The target is an AMP-binding enzyme C-terminal domain-containing protein from Ralstonia solanacearum, and the sequence used may be a single domain of it. The site is a largely nonpolar stretch of beta strands, bordered by helices and loops that carry several charged side chains.

Target sequence: MQAVLEQHPEVAQATVIAREDQPGNRQLVGYVVAAEHTQPEPAALRRYLAEHLPDYMVPAAVVMLDALPLTPNGKIDRKALCLLYTSPSPRD

The starting design is a three-helix minibinder of 63 residues: PGRMAAERFMDLLLQLQATDSERELRRIRREFRRVRAAFERLGMPAAAAFVASNVRILFNDPD

Structure prediction before any mutation:
């Protein structure tokens, strides 16, 4: 079986983290590196995930990155991912 | 039962984000594999694949 986001033609890399910004309310945040010369919309990626996953597995937010942050060993820097998520605009 | 597995997945992600211990990383990787297996037993292969891909990316492992 293959990764749902990695099957998307506009996605080069993707991963998720969990956040608990409100007590008792855990949310997934997805991080996506777009494929070369593509600009997929976060909302479109969430809809794509919703077509394949139950609603409780769909990330509440999708953050677009130029590259996944790496440690000196070349592994994904999980702590840097947590820092890259910013609060959405209050107007939205 | 699927929601419980998803909550376990998120709990493991939170634990992973809080630790640098090699021993804890090995335990957490093992627990992720159990969550993947739970989704497979529930007949939810897309959810299982979603877990597996994140383990591969986060640990830079093929499994």
């Amino acid at each position: 079986m293959q990764a749902v986001l990695e099957q998307h033609p506009e996605v080069a890399q993707a991963t998720v983290i969990a956040r608990e910004d409100q007590p008792g309310n855990r949310q997934l945040v997805g991080y996506v590196v777009a494929a070369e010369h593509t600009q997929p919309e976060p909302a479109a990626l969430r809809r794509y995930l919703a077509e394949h996953l139950p609603d409780y597995m769909v990330p509440a937010a999708v953050v677009m990155l130029d590259a996944l942050p790496l440690t000196p060993n070349g592994k994904i820097d999980r702590k840097a991912l947590c820092l890259l998520y910013t609060s959405p605009s209050p107007r939205d | 039962p699927g929601r419980m597995a998803a909550e376990r997945f998120m709990d493991l992600l939170l634990q992973l984000q809080a630790t640098d211990s090699e021993r804890e990383l090995r335990r957490i990787r093992r627990e992720f594999r159990r969550v993947r297996a739970a989704f497979e037993r529930l007949g939810m292969p897309a959810a299982a694949a979603f877990v597996a891909s994140n383990v591969r990316i986060l640990f830079n492992d093929p499994d």

All structures and outcomes here are computed, so each verdict reflects a predicted interface and not a measured affinity. Each round mutates the current lead, meaning the best binder design so far.

## Round 1: L16Y+S53E

Binder Leu16 rests against target Arg78, and Ser53 against target Ala3. The pair is predicted to strengthen binding and becomes the current lead. Tyr16 keeps its partner and adds a hydrogen bond through its own backbone. Glu53 hydrogen-bonds to the backbone of target Val4, Leu5 and Glu6. A carboxylate suits the exposed amides at the start of a helix, which may outweigh repulsion from Glu6.

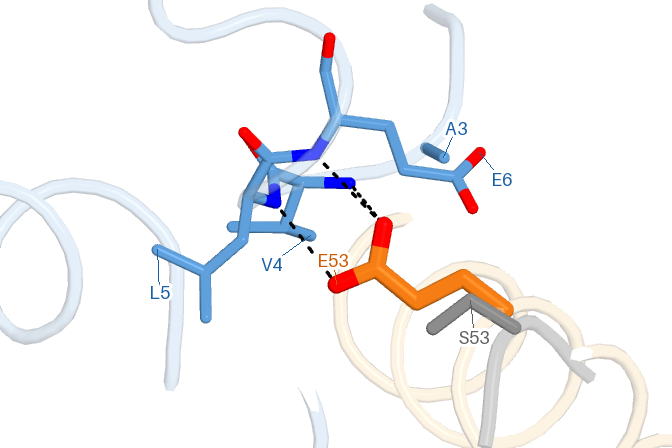
S53E beside target Ala3, Val4, Leu5 and Glu6, with the old side chain gray, the new one orange and the target blue. Only one of the repeated predictions is pictured each time, with dashes for its possible hydrogen bonds; the text follows the consensus of the predictions, so the two can differ.

## Round 2: A47L+I57L

Ala47 grazes target Leu53 and Met57, while Ile57 meets target Thr15 and Ile76. The variant ranks lower and is dropped. Leu47 makes fuller contact with its neighbors, but Leu57 loses Ile76, and some contacts of the binder's first helix disappear. The altered shapes may shift how the binder sits.

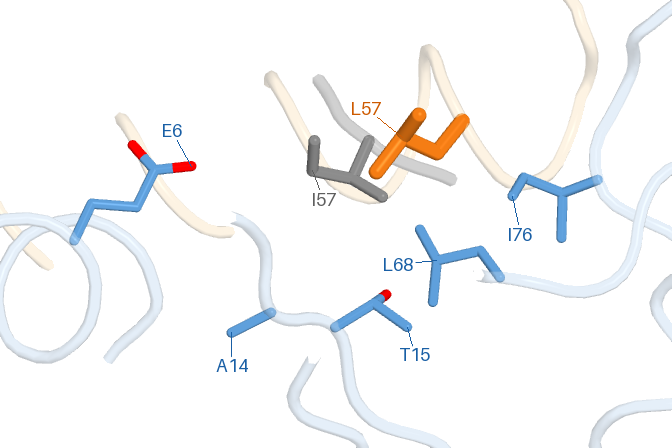
I57L with target Thr15 and Ile76.

## Round 3: R3Y+L14D

Arg3 lies against target Tyr56, and Leu14 covers target Ala18, Arg19 and Arg26. These mutations are expected to hurt badly, so the current lead stays. The complex can no longer be modelled reliably. One possible cause is the short, charged Asp14 near target Glu20, though Tyr3 may contribute.

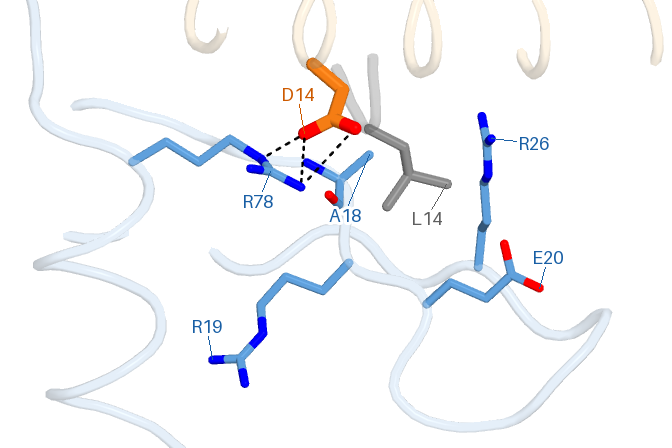
L14D with target Ala18, Arg19, Glu20 and Arg26.

## Round 4: D11V+A47R

Asp11 forms a salt bridge with target Arg26, and Ala47 sits just within reach of target Leu53 and Met57. The change is predicted to be very harmful and is rejected. No dependable bound arrangement emerges. Valine cannot form the salt bridge, and arginine brings bulk and charge to a nonpolar spot; either could be responsible.

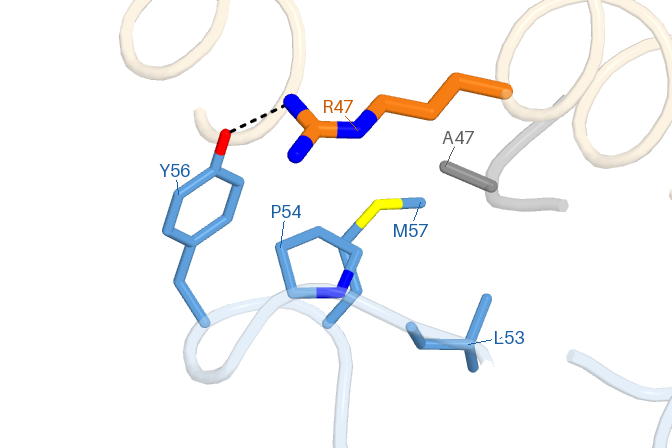
A47R with target Leu53, Pro54, Tyr56 and Met57.

## Round 5: L25K+E53A

Leu25, in the second helix, touches target Arg78, while Glu53 holds the target backbone from Val4 to Glu6. This pair is predicted to weaken binding and is not kept. Lys25 finds no lasting partner, and Ala53 only brushes target Gln2 and Ala3. Losing the glutamate's hydrogen bonds probably matters, although bonds to Arg78 vanish too.

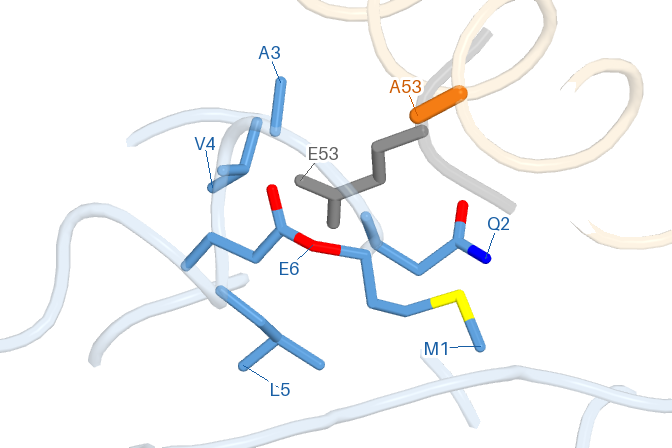
E53A beside target residues Met1 through Glu6.

## Round 6: L14Q+A49G

Leu14 lies over target Ala18, Arg19 and Arg26, and Ala49 skims target Gln2 and Ala3. The ranking hardly moves, leaving the current lead in place. Gln14 hydrogen-bonds to target Glu20 and Arg26, perhaps making up for lost nonpolar contact. Gly49 remains marginal.

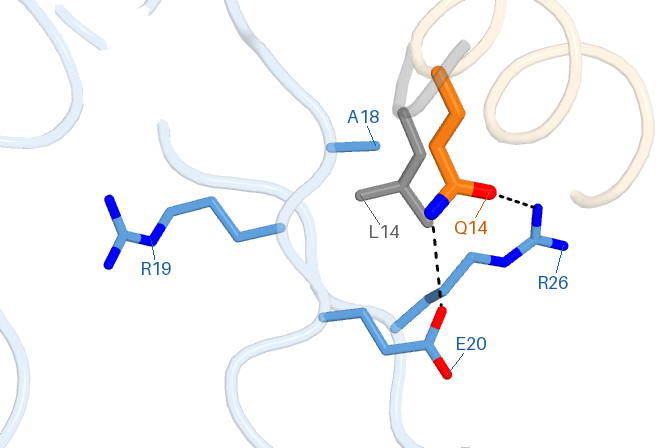
L14Q with target Ala18, Arg19, Glu20 and Arg26.

## Round 7: M44R+A46R

Met44, in a loop, contacts target Pro54, and Ala46, early in the third helix, contacts target His52. The mutations are predicted to be harmless but bring no gain, and are left behind. Each arginine keeps its predecessor's partner, suggesting that these positions leave room for a charge to reach solvent.

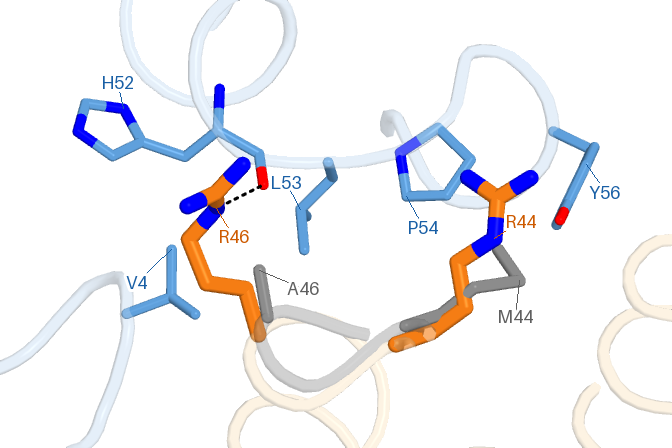
M44R+A46R with target His52 and Pro54.

## Round 8: Q17M+A46P

Gln17 touches target Ile17 and Cys82 and hydrogen-bonds to the backbone of target Ala18. Ala46 meets target His52. The result ranks higher and takes over as the current lead. Met17 gives up the hydrogen bond and lies against target Ile17 and Arg78, while Pro46 retains His52. Binder Ala47 and Ala49 also gain contact. Methionine's nonpolar reach may help, as may proline's rigidity near a helix start, but the effects cannot be separated.

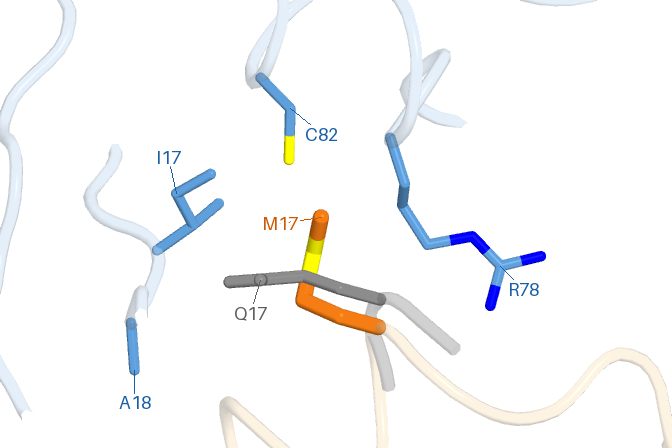
Q17M with target Ile17, Ala18, Arg78 and Cys82.

## Round 9: L14G+E53K

Leu14 covers target Ala18, Arg19 and Arg26, and Glu53 caps the target helix at Leu5 and Glu6. Binding is predicted to weaken sharply, and the pair is discarded. The binder has no trustworthy placement. Plausibly, glycine removes packing and loosens the first helix, while lysine cannot accept hydrogen bonds from backbone amides.

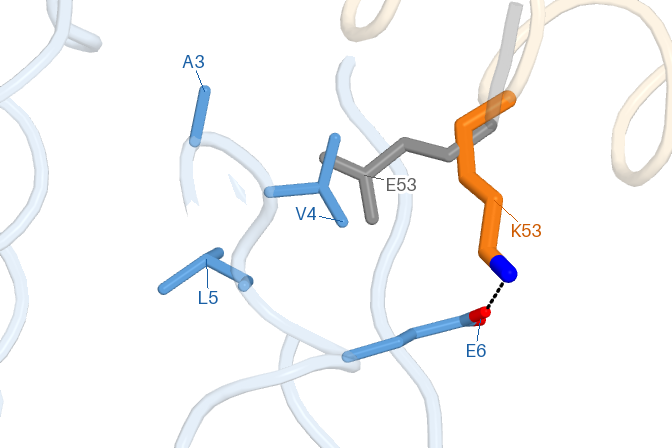
E53K with target Ala3, Val4, Leu5 and Glu6.

## Round 10: Y16E+F50L

Tyr16 leans on target Arg78, and Phe50 nestles among target Val4, Leu5, Val16 and Leu53. The combination is expected to hurt and is set aside. Glu16 gains a salt bridge to Arg78, but binder Asp20 loses its own. Leu50 makes only faint contact, so it probably underfills the space the ring occupied.

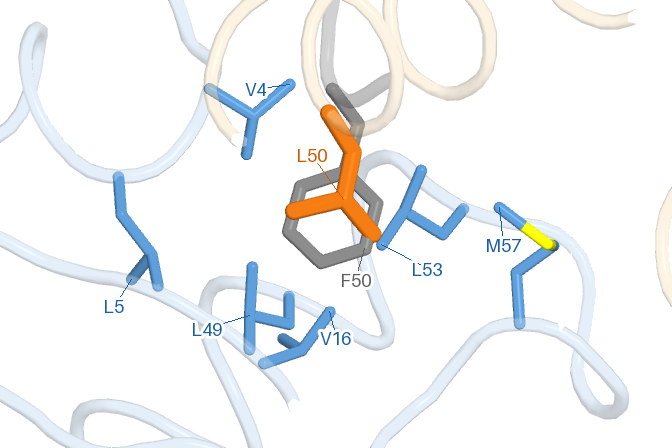
F50L with target Val4, Leu5, Val16, Leu53 and Met57.

## Round 11: A47W+E53A

Ala47 touches target Met57, and Glu53 bonds to the target backbone from Val4 to Glu6. This variant ranks far below the current lead. Trp47 reaches target Pro54 and Met57, but binder Met44 and Phe39 lose those same partners, as though displaced. Ala53 touches only target Gln2. Crowding may compound the loss of hydrogen bonds.

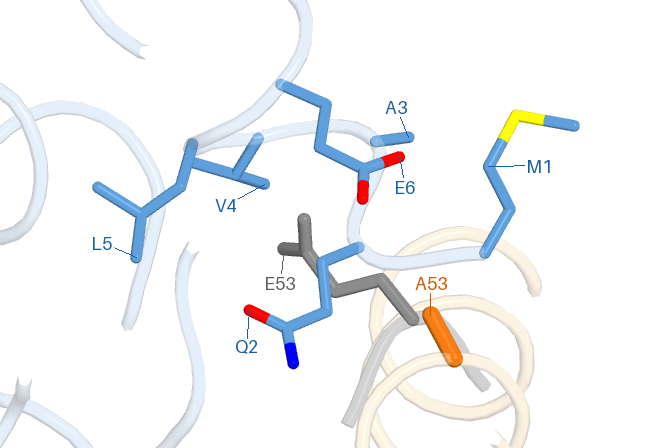
E53A with target Gln2, Ala3, Val4, Leu5 and Glu6.

## Round 12: R3I+F9L

Arg3 contacts target Tyr56, while Phe9 spans target Val16 and Met57. The pair is predicted to be harmful and goes no further. Ile3 preserves both the packing and the backbone hydrogen bond to Tyr56, whereas Leu9 scarcely reaches Met57. The missing aromatic ring is therefore the likelier cause.

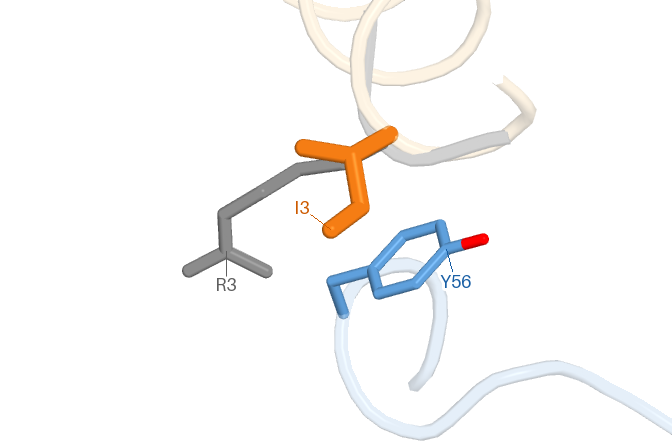
R3I beside target Tyr56.

## Round 13: F32L+I57V

Phe32, in the second helix, has no consistent target contact, and Ile57 sits on target Thr15 and Ile76. Predicted to be helpful, both mutations enter the current lead. Leu32 stays off the interface and Val57 keeps both partners. Binder Phe9 regains target Leu28, and binder Leu58 meets target Thr15. Either smaller side chain might let the helices settle closer.

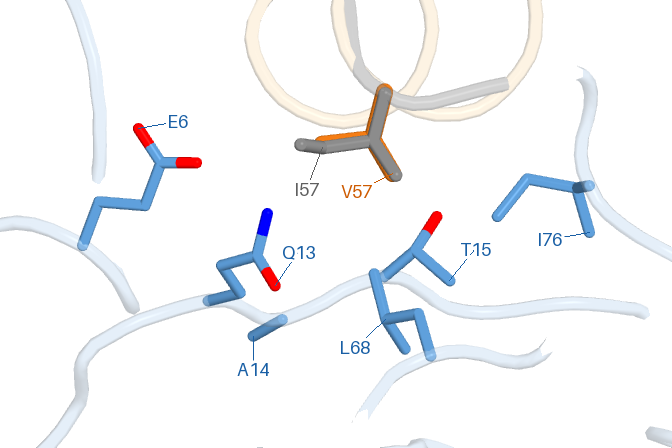
I57V with target Thr15 and Ile76.

## Round 14: P1S+A38S

Neither Pro1, at the binder's amino terminus, nor Ala38, in its second helix, steadily touches the target. The variant ranks higher and is carried forward as the current lead. The serines make no lasting target contact either, so the contacts do not explain the gain.

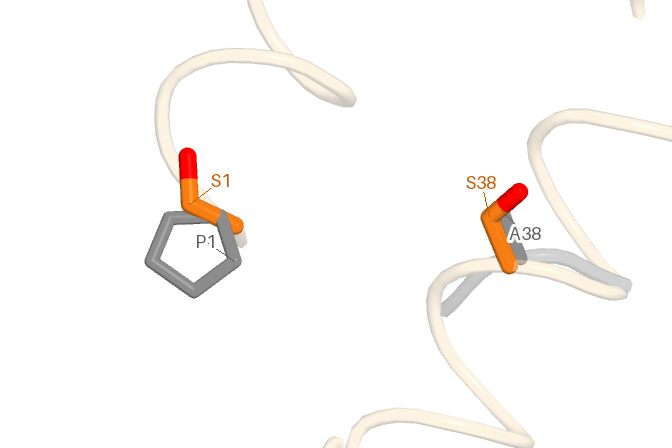
P1S+A38S, with no target residue near enough to draw.

## Round 15: F50N+V57F

Phe50 fits against target Val4, Val16 and Leu53, and Val57 against target Thr15 and Ile76. The change is predicted to weaken binding greatly and is rejected. Asn50 touches only target Ala3, and Phe57 just grazes target Gln2. A polar group in the hydrophobic patch, an oversized ring at position 57, or both may dislodge the third helix.

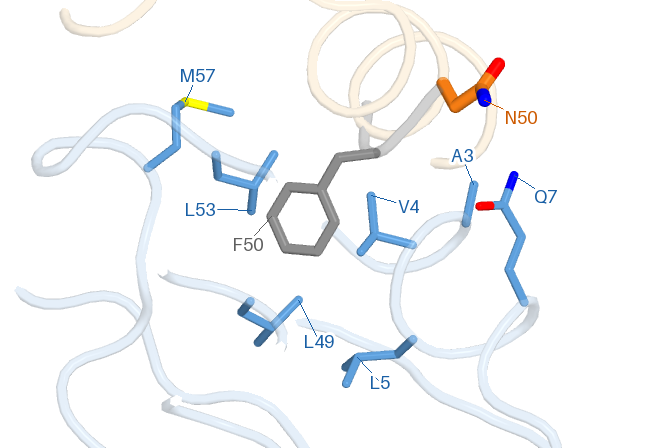
F50N with target Ala3, Val4, Leu53 and Met57.

## Round 16: L14E+A49R

Leu14 contacts target Ala18, Arg19 and Arg26, while Ala49 tucks against target Met1, Gln2 and Ala3. The pair ranks much lower, and the current lead stands. Glu14 forms a salt bridge with Arg26 but approaches the like charge of target Glu20. Arg49 keeps only slight contact with Gln2, and binder Pro46 and Ala47 lose their partners. Repulsion and crowding are both plausible.

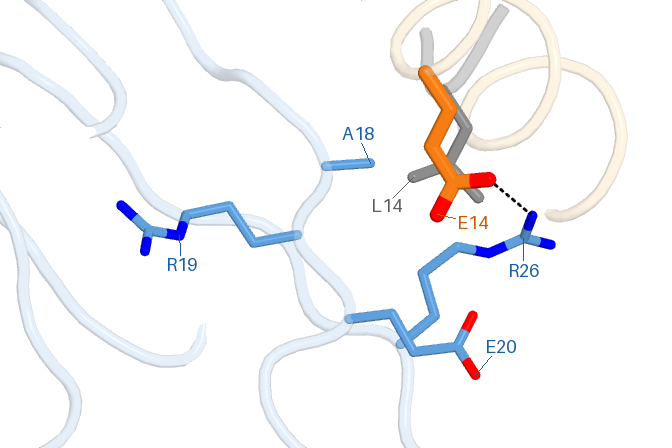
L14E with target Ala18, Arg19, Glu20 and Arg26.

## Round 17: T19D+F39E

The backbone of loop residue Thr19 hydrogen-bonds to target Arg78, and Phe39 presses on target Met57. These mutations are expected to hurt severely and are not adopted. The modelled placement is too uncertain to assign contacts. Putting a charge in place of Phe39 may disturb both the interface and the binder's own core, though Asp19 cannot be cleared.

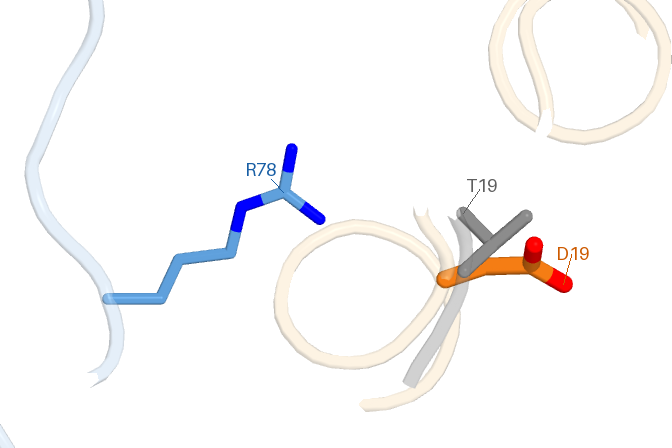
T19D near target Arg78, with the variant laid onto the earlier design's pose.

## Round 18: R3L+F50Y

Arg3 rests on target Tyr56, and Phe50 on target Val4, Val16 and Leu53. The pair is predicted to be harmless, ranking about level with the current lead, which is retained. Leu3 keeps the Tyr56 contacts. Tyr50 preserves the ring's packing and hydrogen-bonds to the backbone of target Met57, but binder Phe9 loses target Val16 and Leu28, possibly cancelling any benefit.

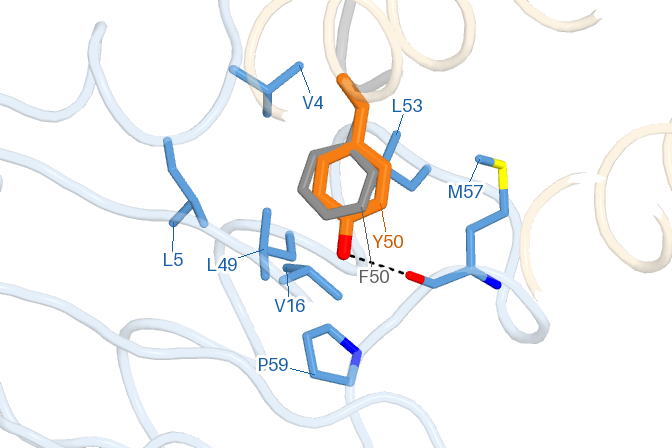
F50Y with target Val4, Val16, Leu53 and Met57.

## Round 19: A49T+F50L

Ala49 adjoins target Met1, Gln2 and Ala3, while Phe50 engages target Val4, Val16 and Leu53. A large loss in binding is predicted, and the variant is dropped. Thr49 hydrogen-bonds to the backbone of Gln2, but Leu50 only skims the hydrophobic patch. As in round 10, leucine seems a poor substitute for the ring, although threonine may add to the cost.

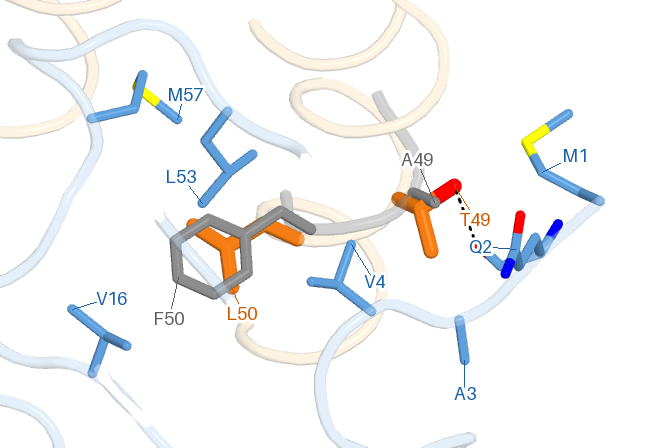
A49T+F50L with target Gln2, Val4, Val16 and Leu53.

## The resulting design

The best design comes from round 14 and carries P1S+L16Y+Q17M+F32L+A38S+A46P+S53E+I57V. It ranks far above the start, and its interface is predicted with confidence.

Final sequence: SGRMAAERFMDLLLQYMATDSERELRRIRRELRRVRASFERLGMPPAAAFVAENVRVLFNDPD

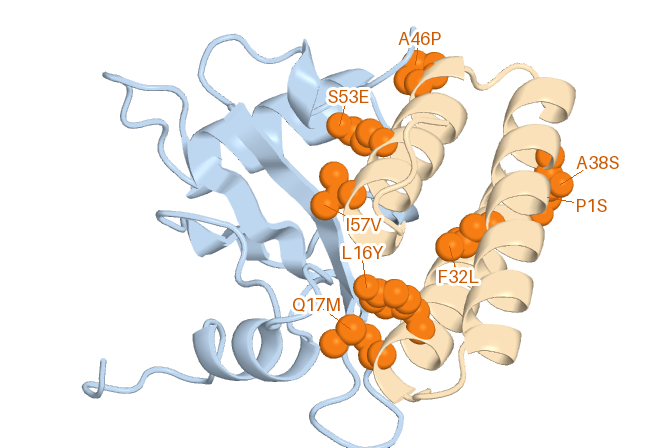
The final complex, with the target pale blue, the binder pale orange and side chains that differ from the start as orange spheres.

## What this target wants

Because mutations come in pairs, preferences at single positions are inferences. The predictions favor aromatic rings at binder positions 9 and 50, covering the nonpolar surface around target Val16, Leu53 and Met57, with binder Phe39 alongside. They also favor glutamate at binder position 53, bonding to the target backbone from Val4 to Glu6. Binder Asn54, never varied, adds hydrogen bonds to target Thr15 and Val16.

Around this center, the favored binder has small residues at 47 and 49, a compact branched valine at 57, and leucine or neutral glutamine at 14. Its Tyr16 and Met17 lie against target Arg78. Binder positions 44 and 46 appear tolerant, even of arginine.

The predictions argue against bulk at binder positions 47, 49 and 57, negative charge at 14 or 39, and removal of the rings or Glu53. On this surface, a new salt bridge or hydrogen bond is not expected to rescue a design that gives up its central hydrophobic packing.